# Side-chain edits in a nanobody against a DUF1428 domain-containing protein

Target, a DUF1428 domain-containing protein: MAYVDGFVMVVPKKNVAAYKKIARAASKIWREFGAVDYVECVGDDLNTKFGRPFPKLAKTGPKDTVVFSWIVYASKGARDRINKKVMKDPRIEKMMKNGMPFDPKKMSMGGFKVLVQG

Starting nanobody, numbered sequentially along the chain: DVQLVESGGGLVQPGGSLRLSCAASGRTYRAMGMGWFRQAPGKEREFIGAINVYTGDTYYALSEYGRFTISRDNSKNTLYLQMNSLRPEDTAVYYCAAALFPFGDSPEGYAYWGQGTLVTVSS

This is the structural model for those sequences.
């Protein structure tokens, strides 16, 4: 069954360009190792009237935006193998040395089994 | 390469306590997840628990709930496993492991492993 790693990040608005460059490089690495899809979305229309809006859920400040991202894999086994290969890739070390344009303590992440695919 | 070195294993009486350490060194590339596994003679590697190195959140195998505690000293880049109420069934080689993300209880998701430290609980 298809499997998804999901991410919600709090990114300072001024850092979105730097984030995009890192996300572009990361997408190539995951796709090269066999991820089915890789998507990074920056928040746009998040001020909902009902429920809990993403900025409230993620606890953003006034200078922050939300990035909503996911990586699709063919299976949970594929996800484990791909993430293992990614971790060993020298390009990942280089990216992480330069620091992240967001606070990783505010990052939410997890694995999801696909319940429905349309 | 990330190098992981476990220490603190040894002989302990049933009901006793032991704290294992895992020193991480080598490449500046950082894992977001670190975990503890163990392998008893003739058995597969068994997940104990993991920690998100940025948030400090811990996750444990249900069978180990309440006896084992994972912690980390960020200043020393050292992961700990506090084991209490030890039983003969806890006799195993204990391994520290590192993963890109702190997901999953499967060994195949962990990229780097230490050589292990032996814990013997004598009956």
């Amino acid at each position: 069954m298809a499997y998804v790693d999901g991410f919600v990040m709090v990114v300072p608005k001024k850092n979105v360009a730097a984030y995009k460059k890192i996300a572009r490089a990361a997408s190539k690495i995951w796709r090269e190792f066999g991820a089915v899809d890789y998507v990074e979305c920056v928040g746009d229309d998040l001020n909902t009237k009902f429920g809990r809006p993403f900025p409230k859920l993620a606890k953003t400040g006034p200078k922050d935006t939300v990035v909503f991202s996911w990586i699709v894999y063919a299976s949970k086994g594929a996800r484990d193998r791909i993430n293992k290969k990614v971790m060993k890739d020298p390009r990942i070390e280089k990216m992480m040395k330069n620091g992240m344009p967001f606070d990783p303590k505010k990052m939410s992440m997890g694995g999801f089994k696909v319940l429905v695919q349309g | 390469d990330v190098q992981l070195v476990e220490s603190g294993g040894g002989l302990v009486q049933p009901g006793g306590s032991l704290r294992l350490s895992c020193a991480a060194s080598g490449r500046t590339y950082r894992a977001m997840g670190m975990g503890w596994f163990r392998q008893a003679p003739g058995k597969e590697r068994e997940f104990i628990g993991a920690i998100n190195v940025y948030t400090g959140d811990t996750y444990y195998a249900l069978s180990e709930y309440g006896r084992f505690t994972i912690s980390r000293d960020n200043s020393k880049n050292t992961l700990y496993l506090q084991m209490n109420s030890l039983r003969p069934e806890d006799t195993a080689v204990y391994y520290c492991a590192a993963a890109l993300f702190p997901f999953g209880d499967s060994p195949e998701g962990y990229a780097y492993w230490g050589q292990g430290t032996l814990v013997t609980v004598s009956s």

All structures and effects on binding were computed, not measured, and reflect how a structure prediction model scored each interface.

## CDR3 and CDR1 beside the target helix

The first variant put aspartate in place of nanobody Glu108, a CDR3 residue that grazed target Gly77, Asp80, Arg81 and Lys84. It was inferior by the score to the parent sequence, here the starting nanobody. No reliable pose emerged, but since the charge was preserved, side-chain reach may have mattered.

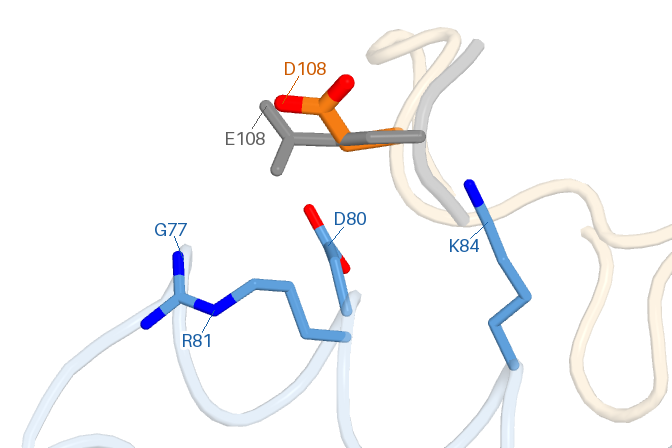
Aspartate (orange) in place of Glu108 (gray), with target Gly77, Asp80, Arg81 and Lys84 (blue). Here and below, any dashes link polar atoms that lie close in one sampled model; only those that persist from model to model count as bonds in the text.

Glycine in place of Glu108 removed that lightly touching side chain altogether. This variant was expected to be a far weaker binder, and its placement was uncertain. Glutamate may have offered a useful attraction to target Arg81 and Lys84 despite its sparse contacts.

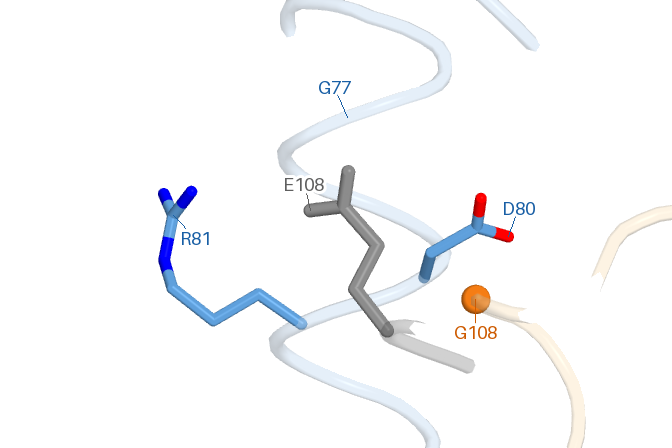
Glycine in place of Glu108, with target Gly77, Asp80 and Arg81.

In CDR1, tyrosine went in place of Ala31, which only brushed target Met87. The result was far inferior by the score. The complex was not modelled with confidence, possibly because the position had no room for a ring.

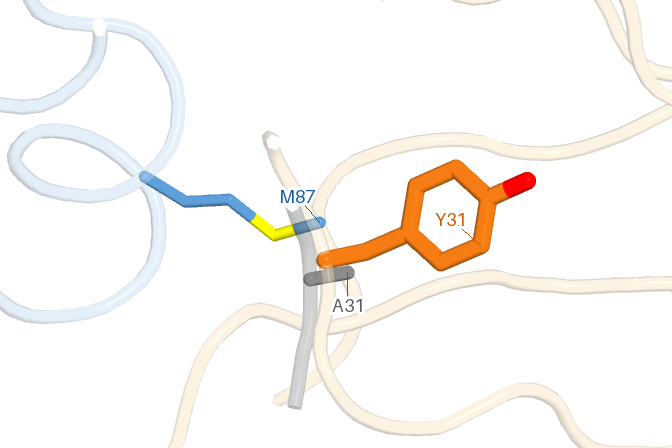
Tyrosine in place of Ala31, with target Met87.

Alanine in place of Gly109 added a methyl group where CDR3 made marginal contact with target Asp80. The variant was expected to be a stronger binder and became the parent sequence. Ala109 rested against Asp80, although nanobody Met32 lost its contact with target Met107. The methyl probably filled a small gap, and it may also have steadied the loop.

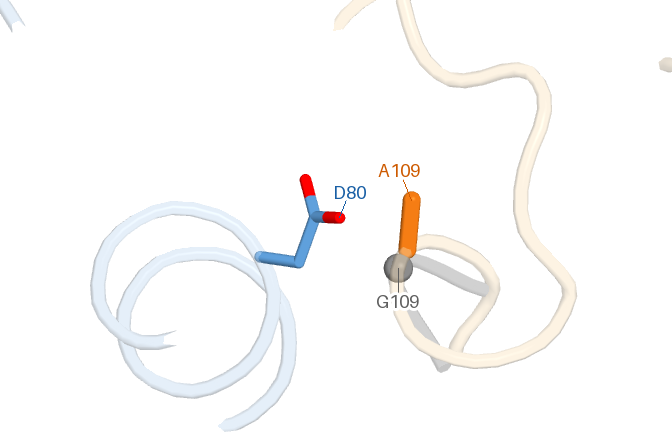
Alanine in place of Gly109, with target Asp80.

## The hydrophobic center of the interface

Tyrosine in place of Phe101 added a hydroxyl to a CDR3 ring that lay against target Phe7, Trp30, Asn83 and Met109. By the score, this was far inferior to the new parent sequence. No dependable pose was found, and burying a hydroxyl among mostly nonpolar neighbors may have been costly.

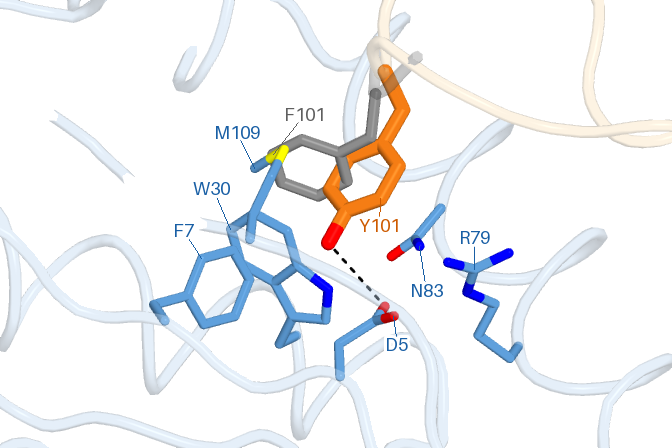
Tyrosine in place of Phe101, with target Phe7, Trp30, Asn83 and Met109.

Next came tyrosine in place of Leu100, the adjacent CDR3 residue, which contacted target Trp30, Val86 and Met87. A much weaker binder was expected. The nanobody could not be placed reliably, suggesting that a long, polar-tipped ring did not fit the space leucine occupied.

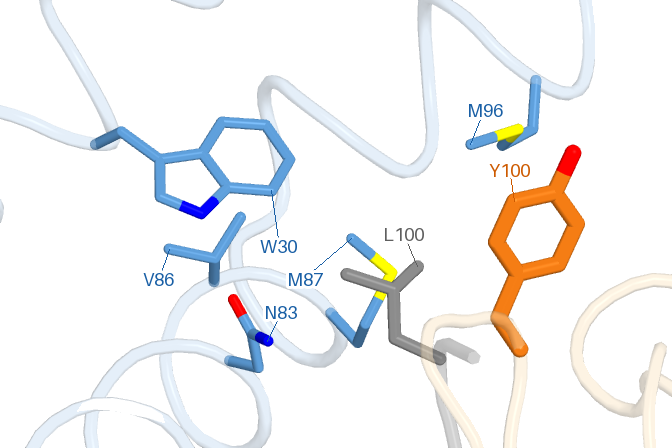
Tyrosine in place of Leu100, with target Trp30, Val86 and Met87.

Asparagine in place of Leu100 presented a similarly sized amide to the same three target residues. It was far inferior by the score and left the pose unresolved. These hydrophobic neighbors presumably could not replace the hydrogen bonds an amide makes with water.

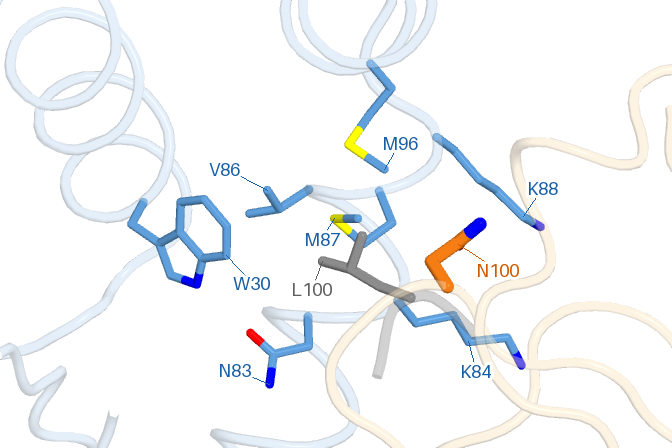
Asparagine in place of Leu100, with target Trp30, Val86 and Met87.

Valine in place of Phe101 exchanged the ring beside target Phe7 and Trp30 for a short, branched group. This variant was expected to be a far weaker binder. Its contacts remained uncertain, but hydrophobicity seemed insufficient without the ring's reach and flat face.

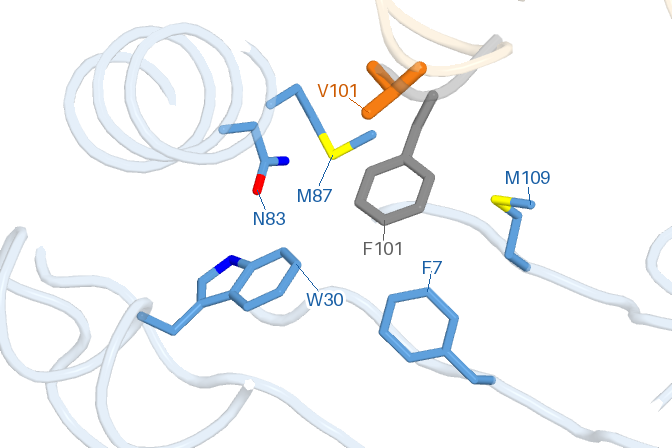
Valine in place of Phe101, with target Phe7, Trp30, Asn83 and Met109.

Further along CDR3, aspartate went in place of Ala111, which nestled against target Lys84, Met87 and Lys88. The variant was far inferior by the score, with no trustworthy pose. Any attraction to the lysines was probably outweighed by forcing a larger, polar group into a snug site.

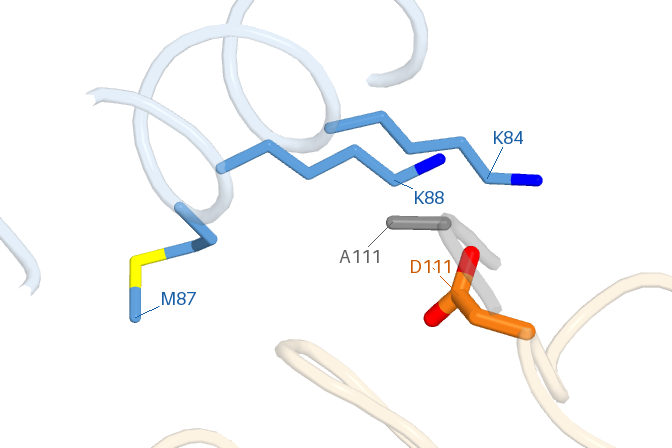
Aspartate in place of Ala111, with target Lys84, Met87 and Lys88.

Glycine in place of Leu100 deleted the side chain that met target Trp30, Val86 and Met87. The expectation was a much weaker binder. No clear binding mode emerged, and the edit likely left a hydrophobic cavity while loosening the loop.

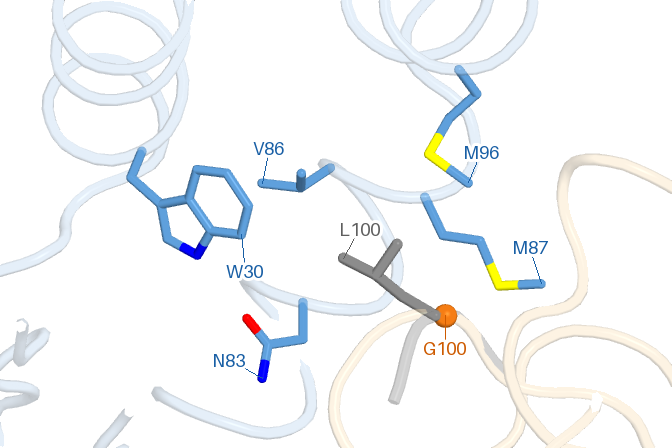
Glycine in place of Leu100, with target Trp30, Val86 and Met87.

Serine in place of Ala111 added only a hydroxyl to the methyl lying among target Lys84, Met87 and Lys88. It was far inferior by the score and could not be positioned confidently. As with aspartate, polarity seemed ill suited to a site probably lined by methionine and the lysines' hydrocarbon stems.

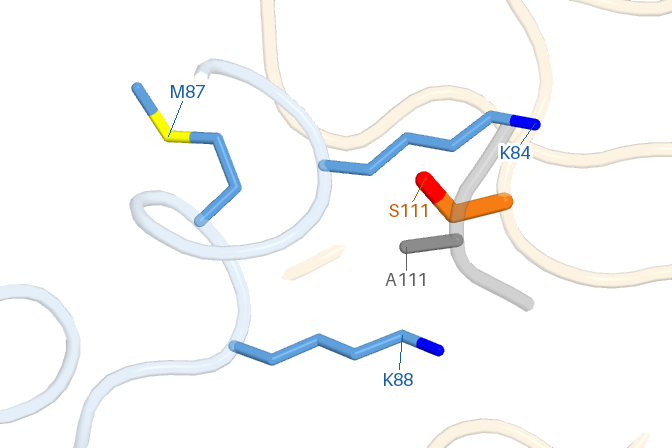
Serine in place of Ala111, with target Lys84, Met87 and Lys88.

## The target strands and neighboring hydrophobic patch

In CDR2, phenylalanine went in place of Asn52, which skimmed target Met109. This was expected to be a far weaker binder. With no reliable pose and so little original contact, the interface offered no clear explanation.

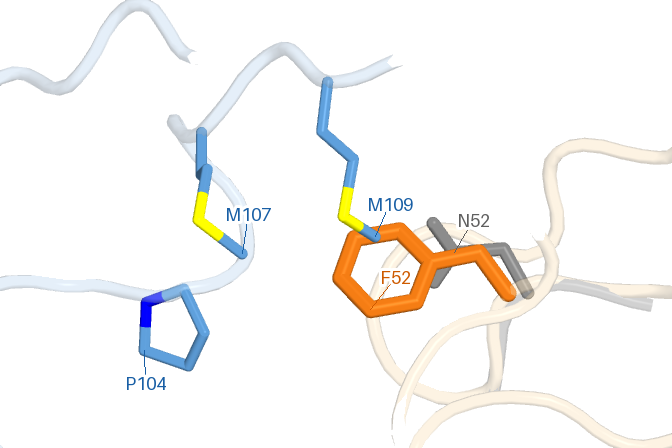
Phenylalanine in place of Asn52, with target Pro104, Met107 and Met109.

Proline in place of Phe103 altered a CDR3 residue that lay across target Asp5, Arg79, Met109 and Gly110. The variant was far inferior by the score. Pro103 kept no consistent contact with the target, and its constrained backbone may have distorted the loop.

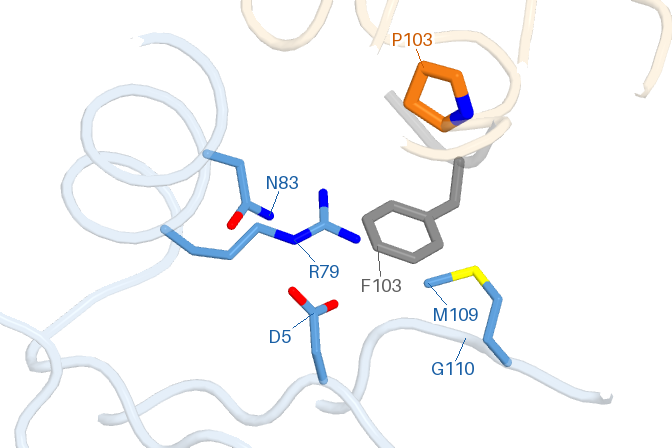
Proline in place of Phe103, with target Asp5, Arg79, Met109 and Gly110.

Isoleucine in place of Leu100 moved the branch point of the side chain touching target Trp30, Val86 and Met87. A much weaker binder was expected, and the pose was uncertain. Because the two residues are hydrophobic isomers, the position appeared to depend on leucine's particular shape.

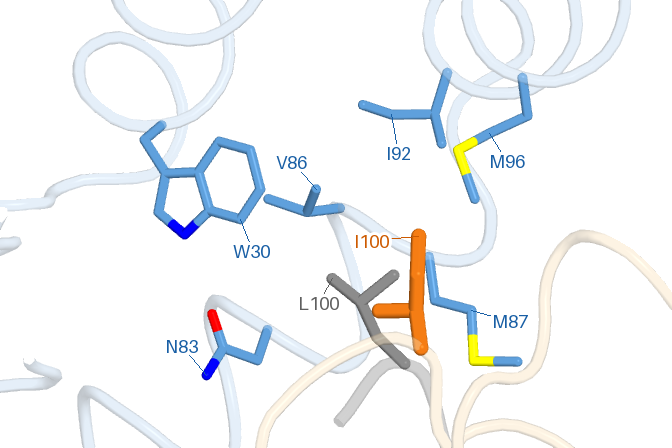
Isoleucine in place of Leu100, with target Trp30, Val86 and Met87.

Methionine in place of Phe101 set a flexible chain where the ring had met target Phe7, Trp30, Asn83 and Met109. By the score it was far inferior. Met101 retained these contacts except Asn83, while nanobody Asp105 gained a salt bridge to target Lys76. A flexible chain apparently could not fill the site as the rigid phenyl ring did.

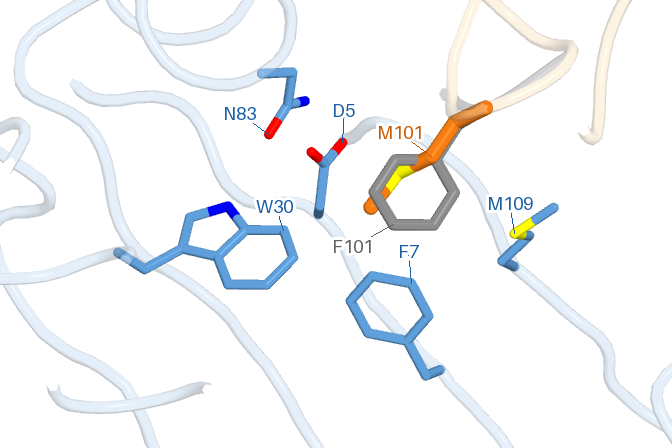
Methionine in place of Phe101, with target Phe7, Trp30, Asn83 and Met109.

Glutamate in place of Phe103 introduced a charge where the ring had covered target Asp5, Arg79, Met109 and Gly110. The variant was about level by the score and was not carried forward. Glu103 formed a salt bridge with Arg79 but sat near the like-charged Asp5, and nanobody Met32 regained contact with target Met107. These gains may have roughly offset the repulsion and lost ring packing.

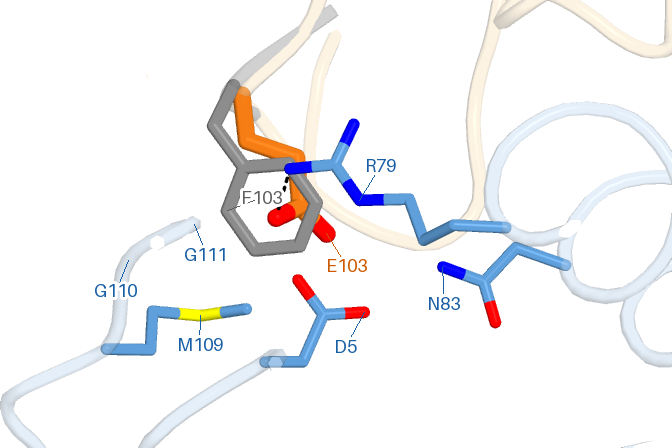
Glutamate in place of Phe103, with target Asp5, Arg79, Met109 and Gly110.

Phenylalanine went in place of Pro102, a CDR3 residue resting on target Met109. This variant was expected to be a far weaker binder. It had no well-defined pose, perhaps because proline had held the flanking phenylalanines in position or because the new ring crowded them.

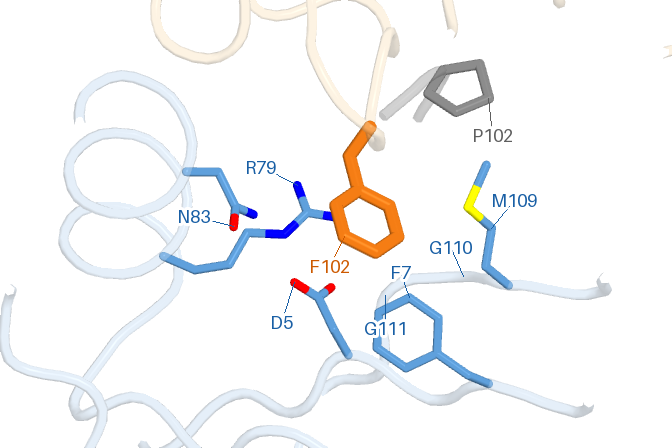
Phenylalanine in place of Pro102, with target Asp5, Phe7, Arg79 and Met109.

## CDR1 near target Met87 and Glu93

Isoleucine went in place of Arg30, a CDR1 residue that lay against target Met87, hydrogen-bonded to its backbone and formed a salt bridge with target Glu93. The variant was far superior by the score and became the parent sequence. Ile30 gave up both polar bonds and packed against target Met87, Glu93 and Met96. A compact hydrophobic group probably suited the methionines better than arginine, whose bonds may not have repaid the cost of shedding water.

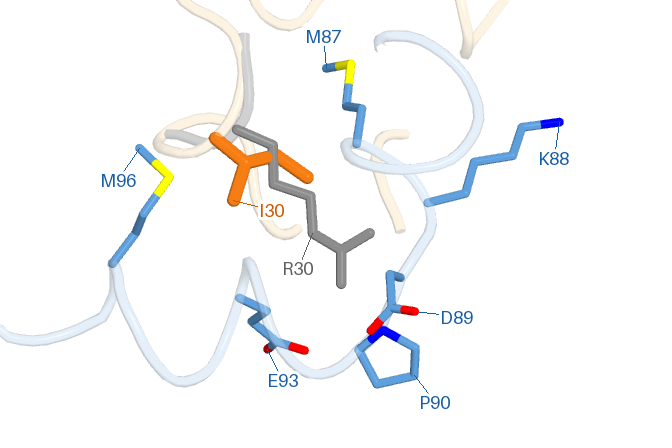
Isoleucine in place of Arg30, with target Met87, Glu93 and Met96.

## The interface as a whole

The best design carried alanine in place of Gly109 and isoleucine in place of Arg30. Its interface was confidently modelled, and it was expected to be a far stronger binder than the starting nanobody.

Final sequence: DVQLVESGGGLVQPGGSLRLSCAASGRTYIAMGMGWFRQAPGKEREFIGAINVYTGDTYYALSEYGRFTISRDNSKNTLYLQMNSLRPEDTAVYYCAAALFPFGDSPEAYAYWGQGTLVTVSS

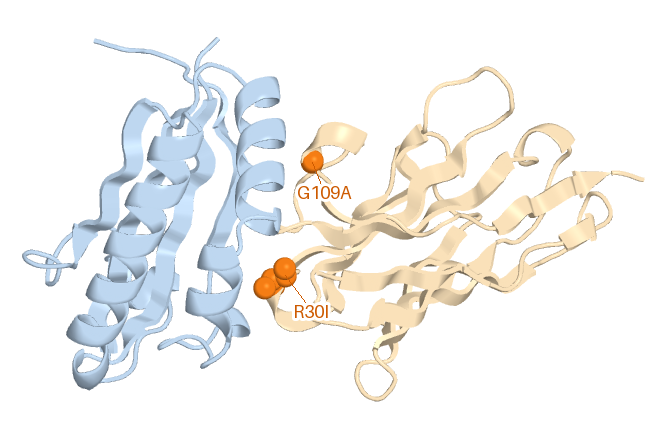
The final complex, with the target pale blue, the nanobody pale orange, and its Ile30 and Ala109 side chains as orange spheres.

The predictions favored a closely fitted hydrophobic CDR3: leucine at 100 against target Trp30, Val86 and Met87, phenylalanine at 101 against target Phe7, Trp30, Asn83 and Met109, and proline at 102. Along the target helix they favored small, nonpolar alanines at nanobody positions 109 and 111, with glutamate retained at 108. Position 103 accepted phenylalanine or glutamate, but not proline. In CDR1, hydrophobic isoleucine was preferred to arginine at 30, while nanobody Arg27 and Tyr29 contacted target Glu93 but were never varied.

The predictions disfavored polar groups at nanobody positions 100, 101 and 111, and bulky rings at 31, 52 and 102. At 100 and 101 they also rejected every hydrophobic substitute tried, suggesting that this target requires matching shape as well as nonpolar chemistry.